Student: Here is a nanobody and the secreted protein it is modelled against.

The target: MRKLLKGLLFAFVSQGALAASNATYLSCPGVDKRADDLVVVLDQQAGTASLQSGKSGEGLNFVSPASFGPKEVMWRYQSDRYPRKFSVDRVSLVLKVETTSTMTDKVYVESSTCTIVKPPSGAKF

The starting nanobody: QVQLVESGGGLVQAGGSLRLSCAASGSTSSIDLMGWYRQAPGKQRDFLAVISKDGITAYADSVKGRFTISRDNAKNTAYLQMNSLKVEDTAVYYCAALIEIGRLSRYWGQGTQVTVSS

Backbone model:
């Protein structure tokens, strides 16, 4: 009695593999000109966003739970002094980074138009 | 090295509740995220919920409002409270730990079976 399971398995595996999100790799050089190697990895299947830059510290090298909405993907970086909010627009591929100083309440906004890139060999995410 | 052991799975009637636990051991101070995933026979592993060290969460739409992830950092343990269970929730449930030290590493538990009967 495996005929239904075979058909169901084939259909789910094929559509799941084709429609299931592979992680999306974005090159986002505009957030910080000194860290123009920034890669953002959006993984809807894992519910995460991961940021990597060899030219920057913890604020651009972390993994976070991410909200995958219909128009944008959003996540946060927690910091006592400089918390950040991140968003990527699914159509424009603009990454927006809002940094708030908890000492002054000033908000700083940086952005990058990102491009979709291939995963690097031996990807770190 | 991190090792993960899931517990709390079993047989439950539709509409019922279960609470899964995932205890991490080894180099646990570096764990950034803990998450729950599931895999039904013949299907891909599906994301359910993930929680950061600071308590930030994300949920798959299919379980939002029914499942709640929580975390006890002192015990290095994540929990998944599953309410209003449905037959389609039947699967092997996997815990994952995500650690970023120069690179992102993902560690999986062995899984625990959850079976929801009508």
């Amino acid at each position: 009695m495996r005929k239904l399971l075979k058909g169901l398995l084939f259909a789910f595996v094929s559509q799941g593999a084709l429609a299931a999100s592979n992680a999306t790799y974005l090159s986002c050089p505009g957030v910080d000109k000194r860290a123009d190697d920034l890669v953002v990895v959006l993984d809807q299947q894992a519910g995460t966003a991961s940021l990597q830059s060899g030219k920057s510290g913890e604020g651009l090298n972390f993994v976070s739970p991410a909200s995958f909405g219909p128009k944008e993907v959003m996540w946060r970086y927690q910091s006592d002094r400089y918390p950040r909010k991140f968003s990527v627009d699914r159509v424009s591929l603009v990454l927006k980074v809002e940094t708030t100083s908890t000492m002054t309440d000033k908000v700083y906004v940086e952005s990058s138009t990102c491009t979709i890139v291939k995963p690097p060999s031996g990807a770190k995410f | 090295q991190v090792q993960l052991v899931e517990s709390g799975g079993g047989l439950v009637q539709a509409g019922g509740s279960l609470r899964l636990s995932c205890a991490a051991s080894g180099s646990t101070s570096s764990i950034d995220l803990m998450g729950w995933y599931r895999q039904a026979p013949g299907k891909q592993r599906d994301f359910l919920a993930v929680i950061s060290k600071d308590g930030i969460t994300a949920y798959a739409d299919s379980v939002k409002g029914r499942f709640t992830i929580s975390r006890d950092n002192a015990k290095n343990t994540a929990y998944l409270q599953m309410n209003s269970l449905k037959v389609e929730d039947t699967a092997v449930y996997y815990c994952a730990a995500l650690i970023e030290i120069g690179r992102l590493s993902r560690y999986w538990g062995q899984g625990t079976q959850v079976t929801v009967s009508s």

How does it sit?

Tutor: Counting sequentially along each chain, without antibody numbering, its CDR1 residues D32 and L33 meet target V63, while CDR2 gathers around target P65 and reaches R76 and Q78. CDR3 contacts target F62, V63, K124 and F125. Framework Y37 and F47 lie against target A46, with Y37 hydrogen-bonding to its backbone. All the structures and binding changes we discuss are predictions, not measurements.

Student: The first step is T57M, in CDR2, where threonine only grazes target P65.

Tutor: Predicted binding is weaker, and no reliable pose emerges. So marginal a contact doesn't explain the loss.

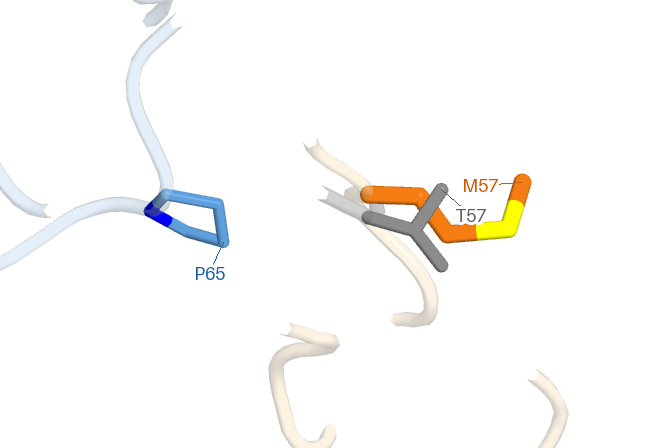
T57M near target P65, with the old side chain gray, the new one orange and target residues blue. Throughout, dashed lines are the polar contacts of just the one model drawn; only those that persist from model to model count as bonds in the text.

Student: What about L33G? That CDR1 leucine rests against target V63, S64 and P65.

Tutor: A predicted loss, with the binder's placement uncertain. Glycine probably leaves a gap in the nonpolar contact and loosens the loop.

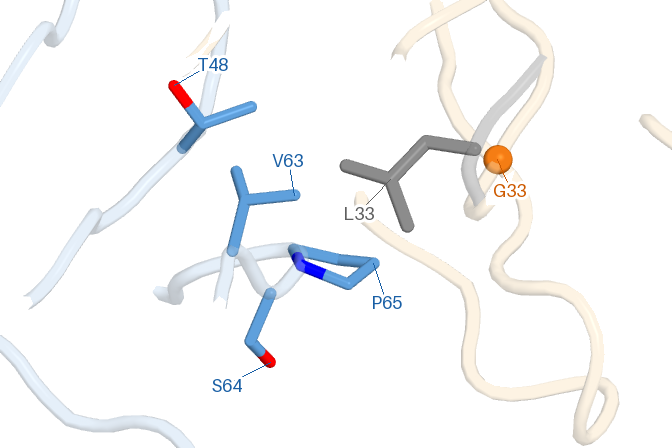
L33G laid onto the earlier pose, with target V63, S64 and P65.

Student: I51D replaces a CDR2 isoleucine that just brushes target P65.

Tutor: The modelled interaction gets weaker, and the pose is unresolved. This position usually faces into a nanobody's core, where a charge could disturb the fold.

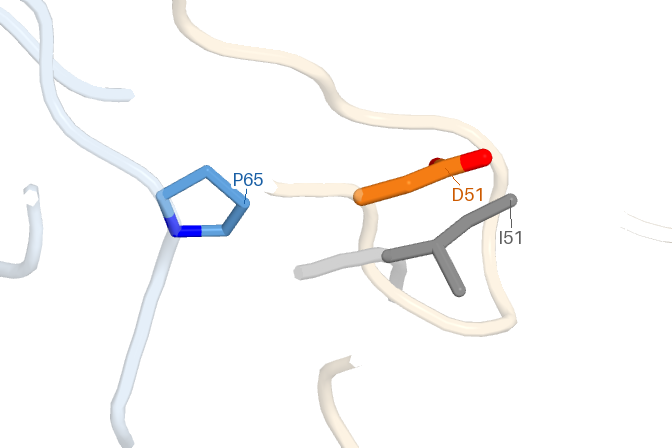
I51D beside target P65.

Student: In CDR3, R103 lies against target K124. What does R103Y do?

Tutor: It is predicted to destabilize the complex. Removing a positive charge beside lysine might sound helpful, but there is no dependable pose to show why it isn't.

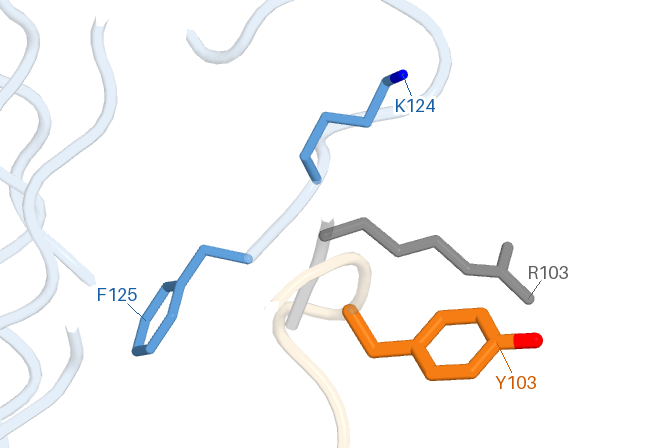
R103Y laid onto the earlier pose, with target K124 and F125.

Student: L33F puts a ring where leucine meets target V63, S64 and P65.

Tutor: Predicted binding weakens, with no convincing placement. The rigid ring may be too bulky there. The starting design remains the current lead.

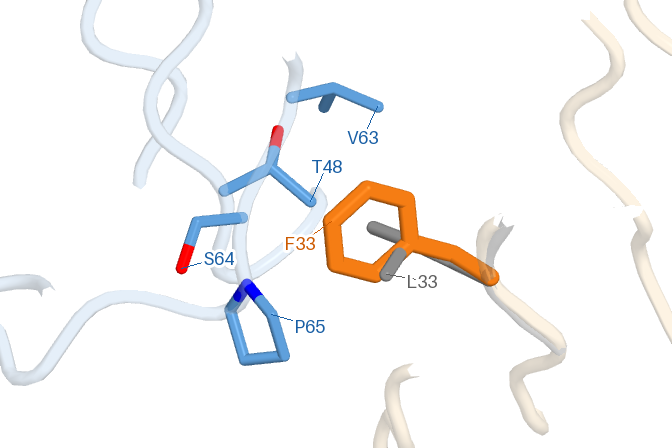
L33F laid onto the earlier pose, with target V63, S64 and P65.

Student: And D54L, at the CDR2 aspartate touching target Q78?

Tutor: That brings a predicted loss and leaves the pose in doubt. Aspartate may suit this polar neighbor, or the loop's turn, better than leucine does.

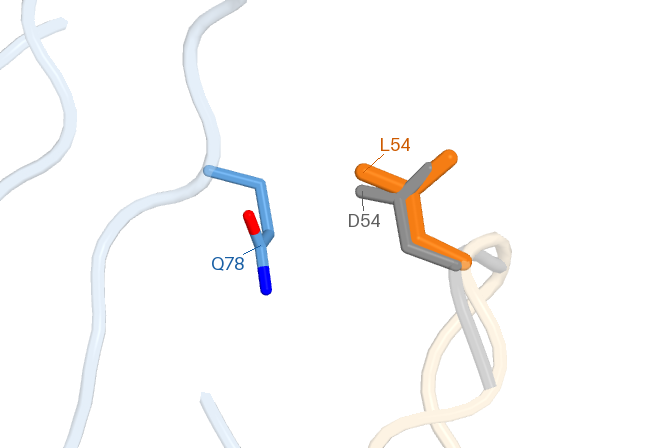
D54L laid onto the earlier pose, with target Q78.

Student: G102R adds a side chain in CDR3, where glycine makes no consistent target contact.

Tutor: The modelled interaction gets stronger, making this the current lead. R102 hydrogen-bonds to target N61, and the binder shifts. Its A58, L98 and I101 gain contacts with target A66, V63 and F62 respectively, while its L33, D54 and I56 lose those with target S64, Q78 and R76. The benefit could come from the new bond, the repositioning or both.

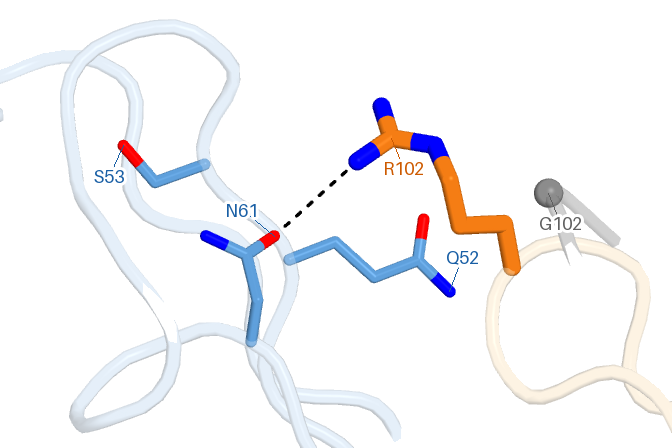
G102R with target Q52, S53 and N61, the old binder laid onto the new pose.

Student: Binder L33 now touches target T48, V63 and P65. How does L33V fare?

Tutor: It gives a predicted gain and joins G102R in the current lead. V33 contacts target V63 and S64, and binder D54 regains target Q78. A compact branched side chain may preserve the nonpolar contact while letting the surfaces settle together, though glycine and phenylalanine were tried before the pose shifted.

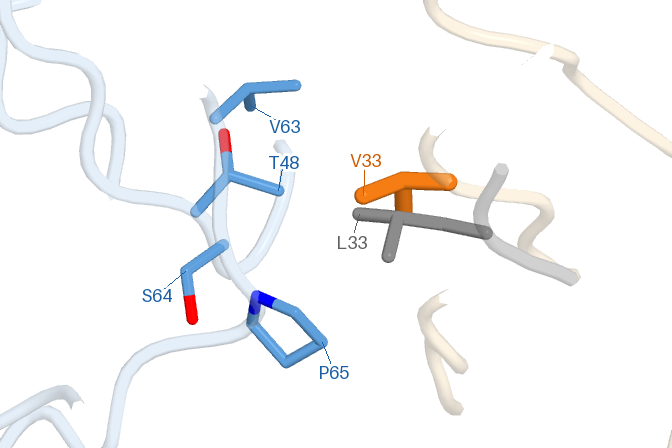
L33V with target T48, V63, S64 and P65.

Student: Next is E100M. In the current lead, this CDR3 glutamate leans on target F62.

Tutor: Predicted binding is much stronger, so M100 is carried forward too. It reaches target Q52, N61, F62 and V63. Flexible, uncharged methionine can probably follow this partly nonpolar surface without the cost of stripping water from a carboxylate.

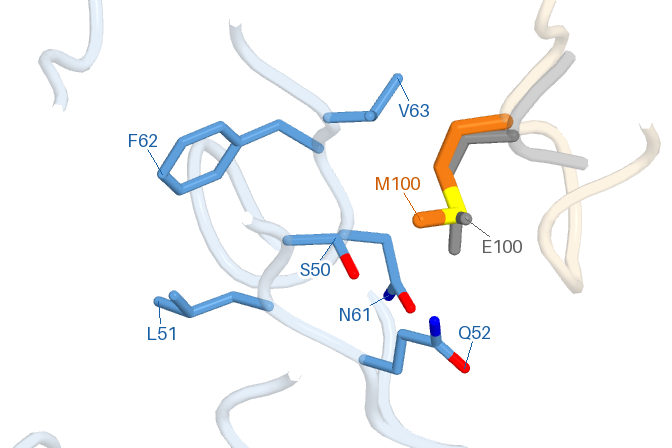
E100M with target Q52, N61, F62 and V63.

Student: L104V shortens a CDR3 leucine that touches target V63.

Tutor: Predicted binding is essentially unchanged. Valine keeps that contact, so leucine's extra reach seems unnecessary. The current lead retains L104.

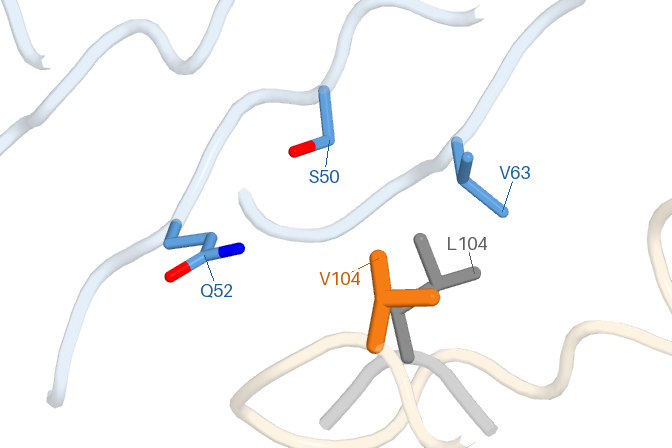
L104V with target S50, Q52 and V63.

Student: I56V trims a CDR2 residue now spanning target P65, R76 and Q78.

Tutor: The modelled interaction holds about level, and I56 stays. Valine keeps target P65 and Q78 but loses R76, suggesting that contact adds little.

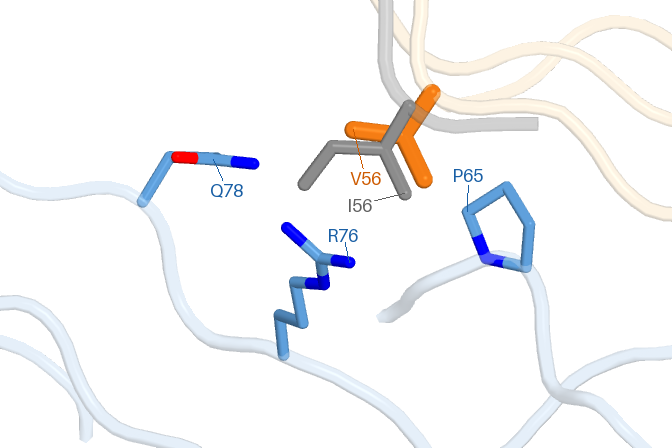
I56V with target P65, R76 and Q78.

Student: What happens with L98P? This CDR3 leucine only skims target T48 and V63.

Tutor: A large predicted loss. Proline touches target V63, but the pose shifts and binder M100 loses target Q52 and N61. Proline restricts the backbone and lacks an amide hydrogen, so it probably distorts the loop that presents M100.

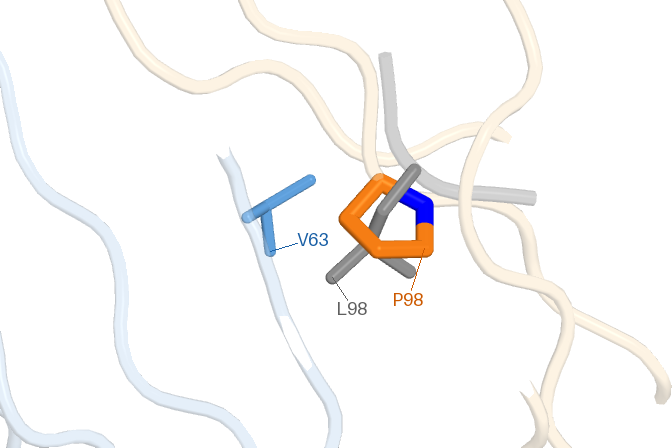
L98P with target V63, the old binder laid onto the new pose.

Student: S52Y enlarges a CDR2 serine sitting against target P65.

Tutor: Predicted binding is far weaker, and no trustworthy pose remains. Aromatic rings often pair well with proline, but there may be no room for one here.

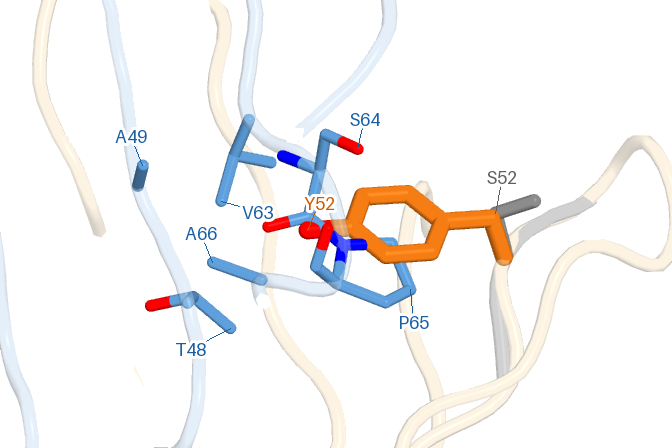
S52Y laid onto the earlier pose, with target V63, S64, P65 and A66.

Student: T57V revisits the binder threonine at the fringe of target P65.

Tutor: There is no appreciable predicted change, and T57 stays. The faint contact persists. Valine shares threonine's branched shape, which may explain why it is tolerated here while methionine was not in the starting design.

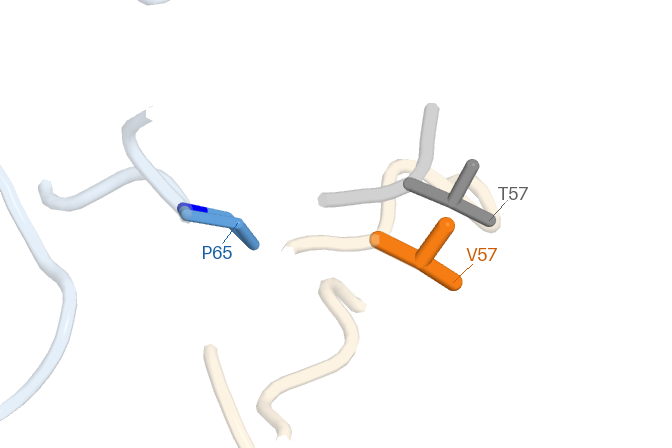
T57V near target P65.

Student: And V50W, where a CDR2 valine meets target P65?

Tutor: It is predicted to destabilize the complex greatly, leaving the binder without a clear placement. Tryptophan likely overfills the space and holds the surfaces apart.

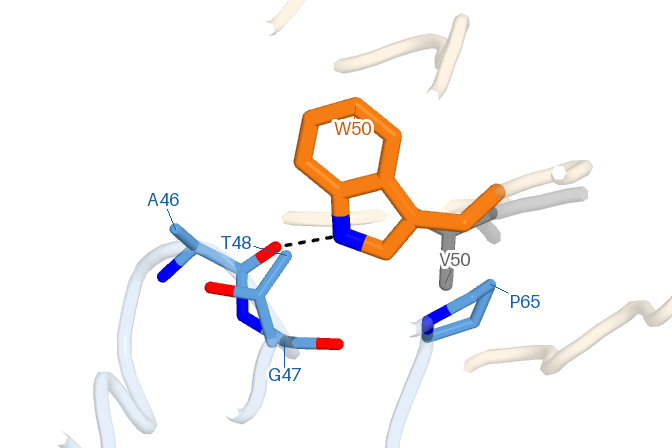
V50W laid onto the earlier pose, with target A46, G47, T48 and P65.

Student: I56P changes the binder isoleucine lying across target P65, R76 and Q78.

Tutor: Predicted binding stays about the same, although proline keeps only target Q78. As with valine, shedding contacts costs little, so this position seems forgiving. The current lead keeps isoleucine.

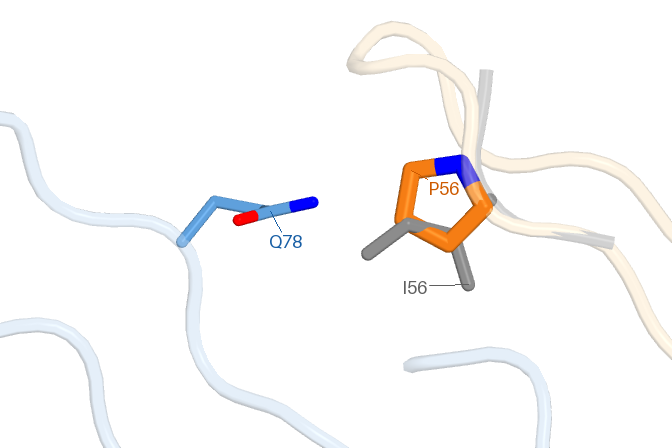
I56P with target Q78, the old binder laid onto the new pose.

Student: V33R puts arginine where the binder's valine now touches target V63.

Tutor: The modelled interaction gets much weaker, with no credible pose. A long, charged side chain probably cannot fit this nonpolar spot. Taken together, the replacements here suggest a need for modest aliphatic bulk.

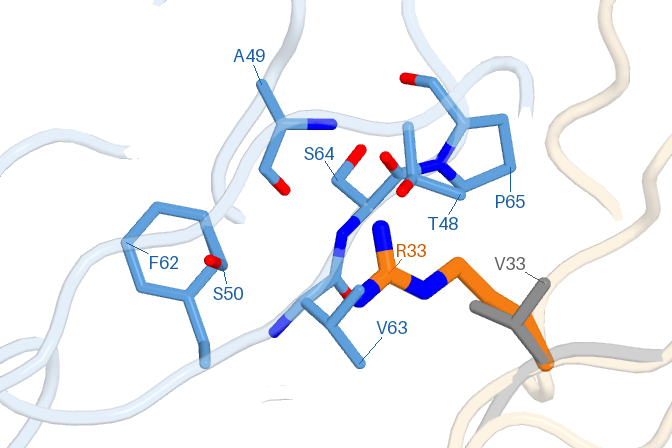
V33R laid onto the earlier pose, with target T48, V63, S64 and P65.

Student: Next door in CDR1, D32 also touches target V63. What about D32I?

Tutor: That is a predicted loss. Isoleucine still touches target V63, so the contacts don't explain it; perhaps aspartate better supports the loop's shape.

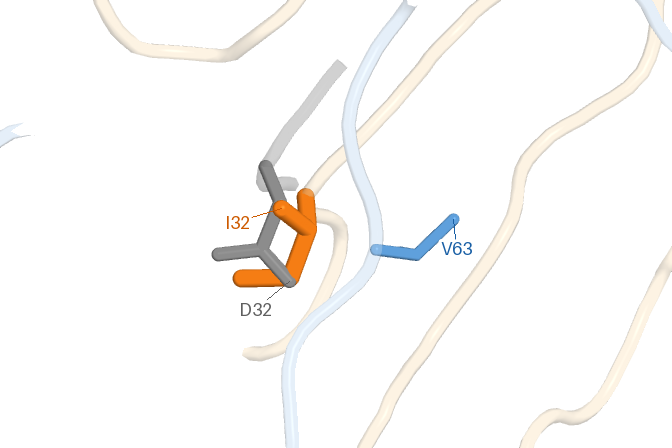
D32I beside target V63.

Student: Which design comes out best overall?

Tutor: The one with L33V/E100M/G102R, which has far stronger predicted binding than the start and a confidently modelled interface.

Its sequence: QVQLVESGGGLVQAGGSLRLSCAASGSTSSIDVMGWYRQAPGKQRDFLAVISKDGITAYADSVKGRFTISRDNAKNTAYLQMNSLKVEDTAVYYCAALIMIRRLSRYWGQGTQVTVSS

In this model, binder R106 forms a salt bridge with target D43. The hydrogen bond from binder R102 to target N61 no longer appears, so it may not be a lasting anchor.

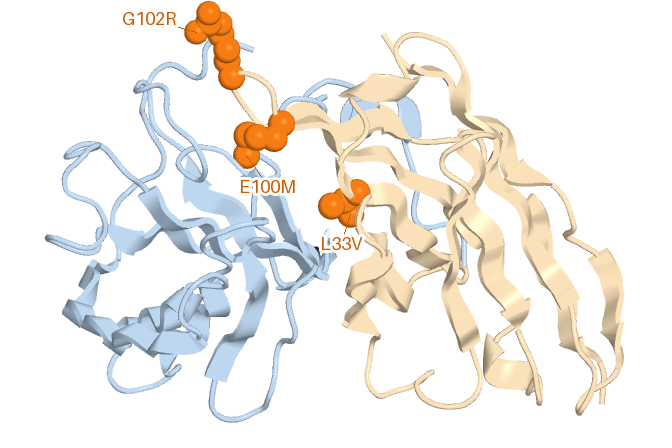
The final complex, target pale blue and binder pale orange, with side chains that differ from the start as orange spheres.

Student: So what does this target want from a binder?

Tutor: The predictions favor close, mostly nonpolar coverage of the target stretch from N61 to P65. Binder position 100 does well with flexible, uncharged methionine, and 33 with compact valine against target V63, which either leucine or valine at 104 also covers. Around target P65, they favor small binder residues, V50 and S52. Framework Y37 and F47 remain against target A46, though neither was varied.

Arginine is preferred to glycine at binder 102 and, in the starting design, to tyrosine at 103. Aspartate beats the nonpolar alternatives tried at binder 32 and 54, while 56 tolerates valine or proline.

On the binder, the predictions argue against large rings at 33, 50 or 52, glycine or arginine at 33, aspartate at 51, methionine at 57 and proline at 98. Those last three positions hardly touch the target, yet they may help hold the contacting loops in shape.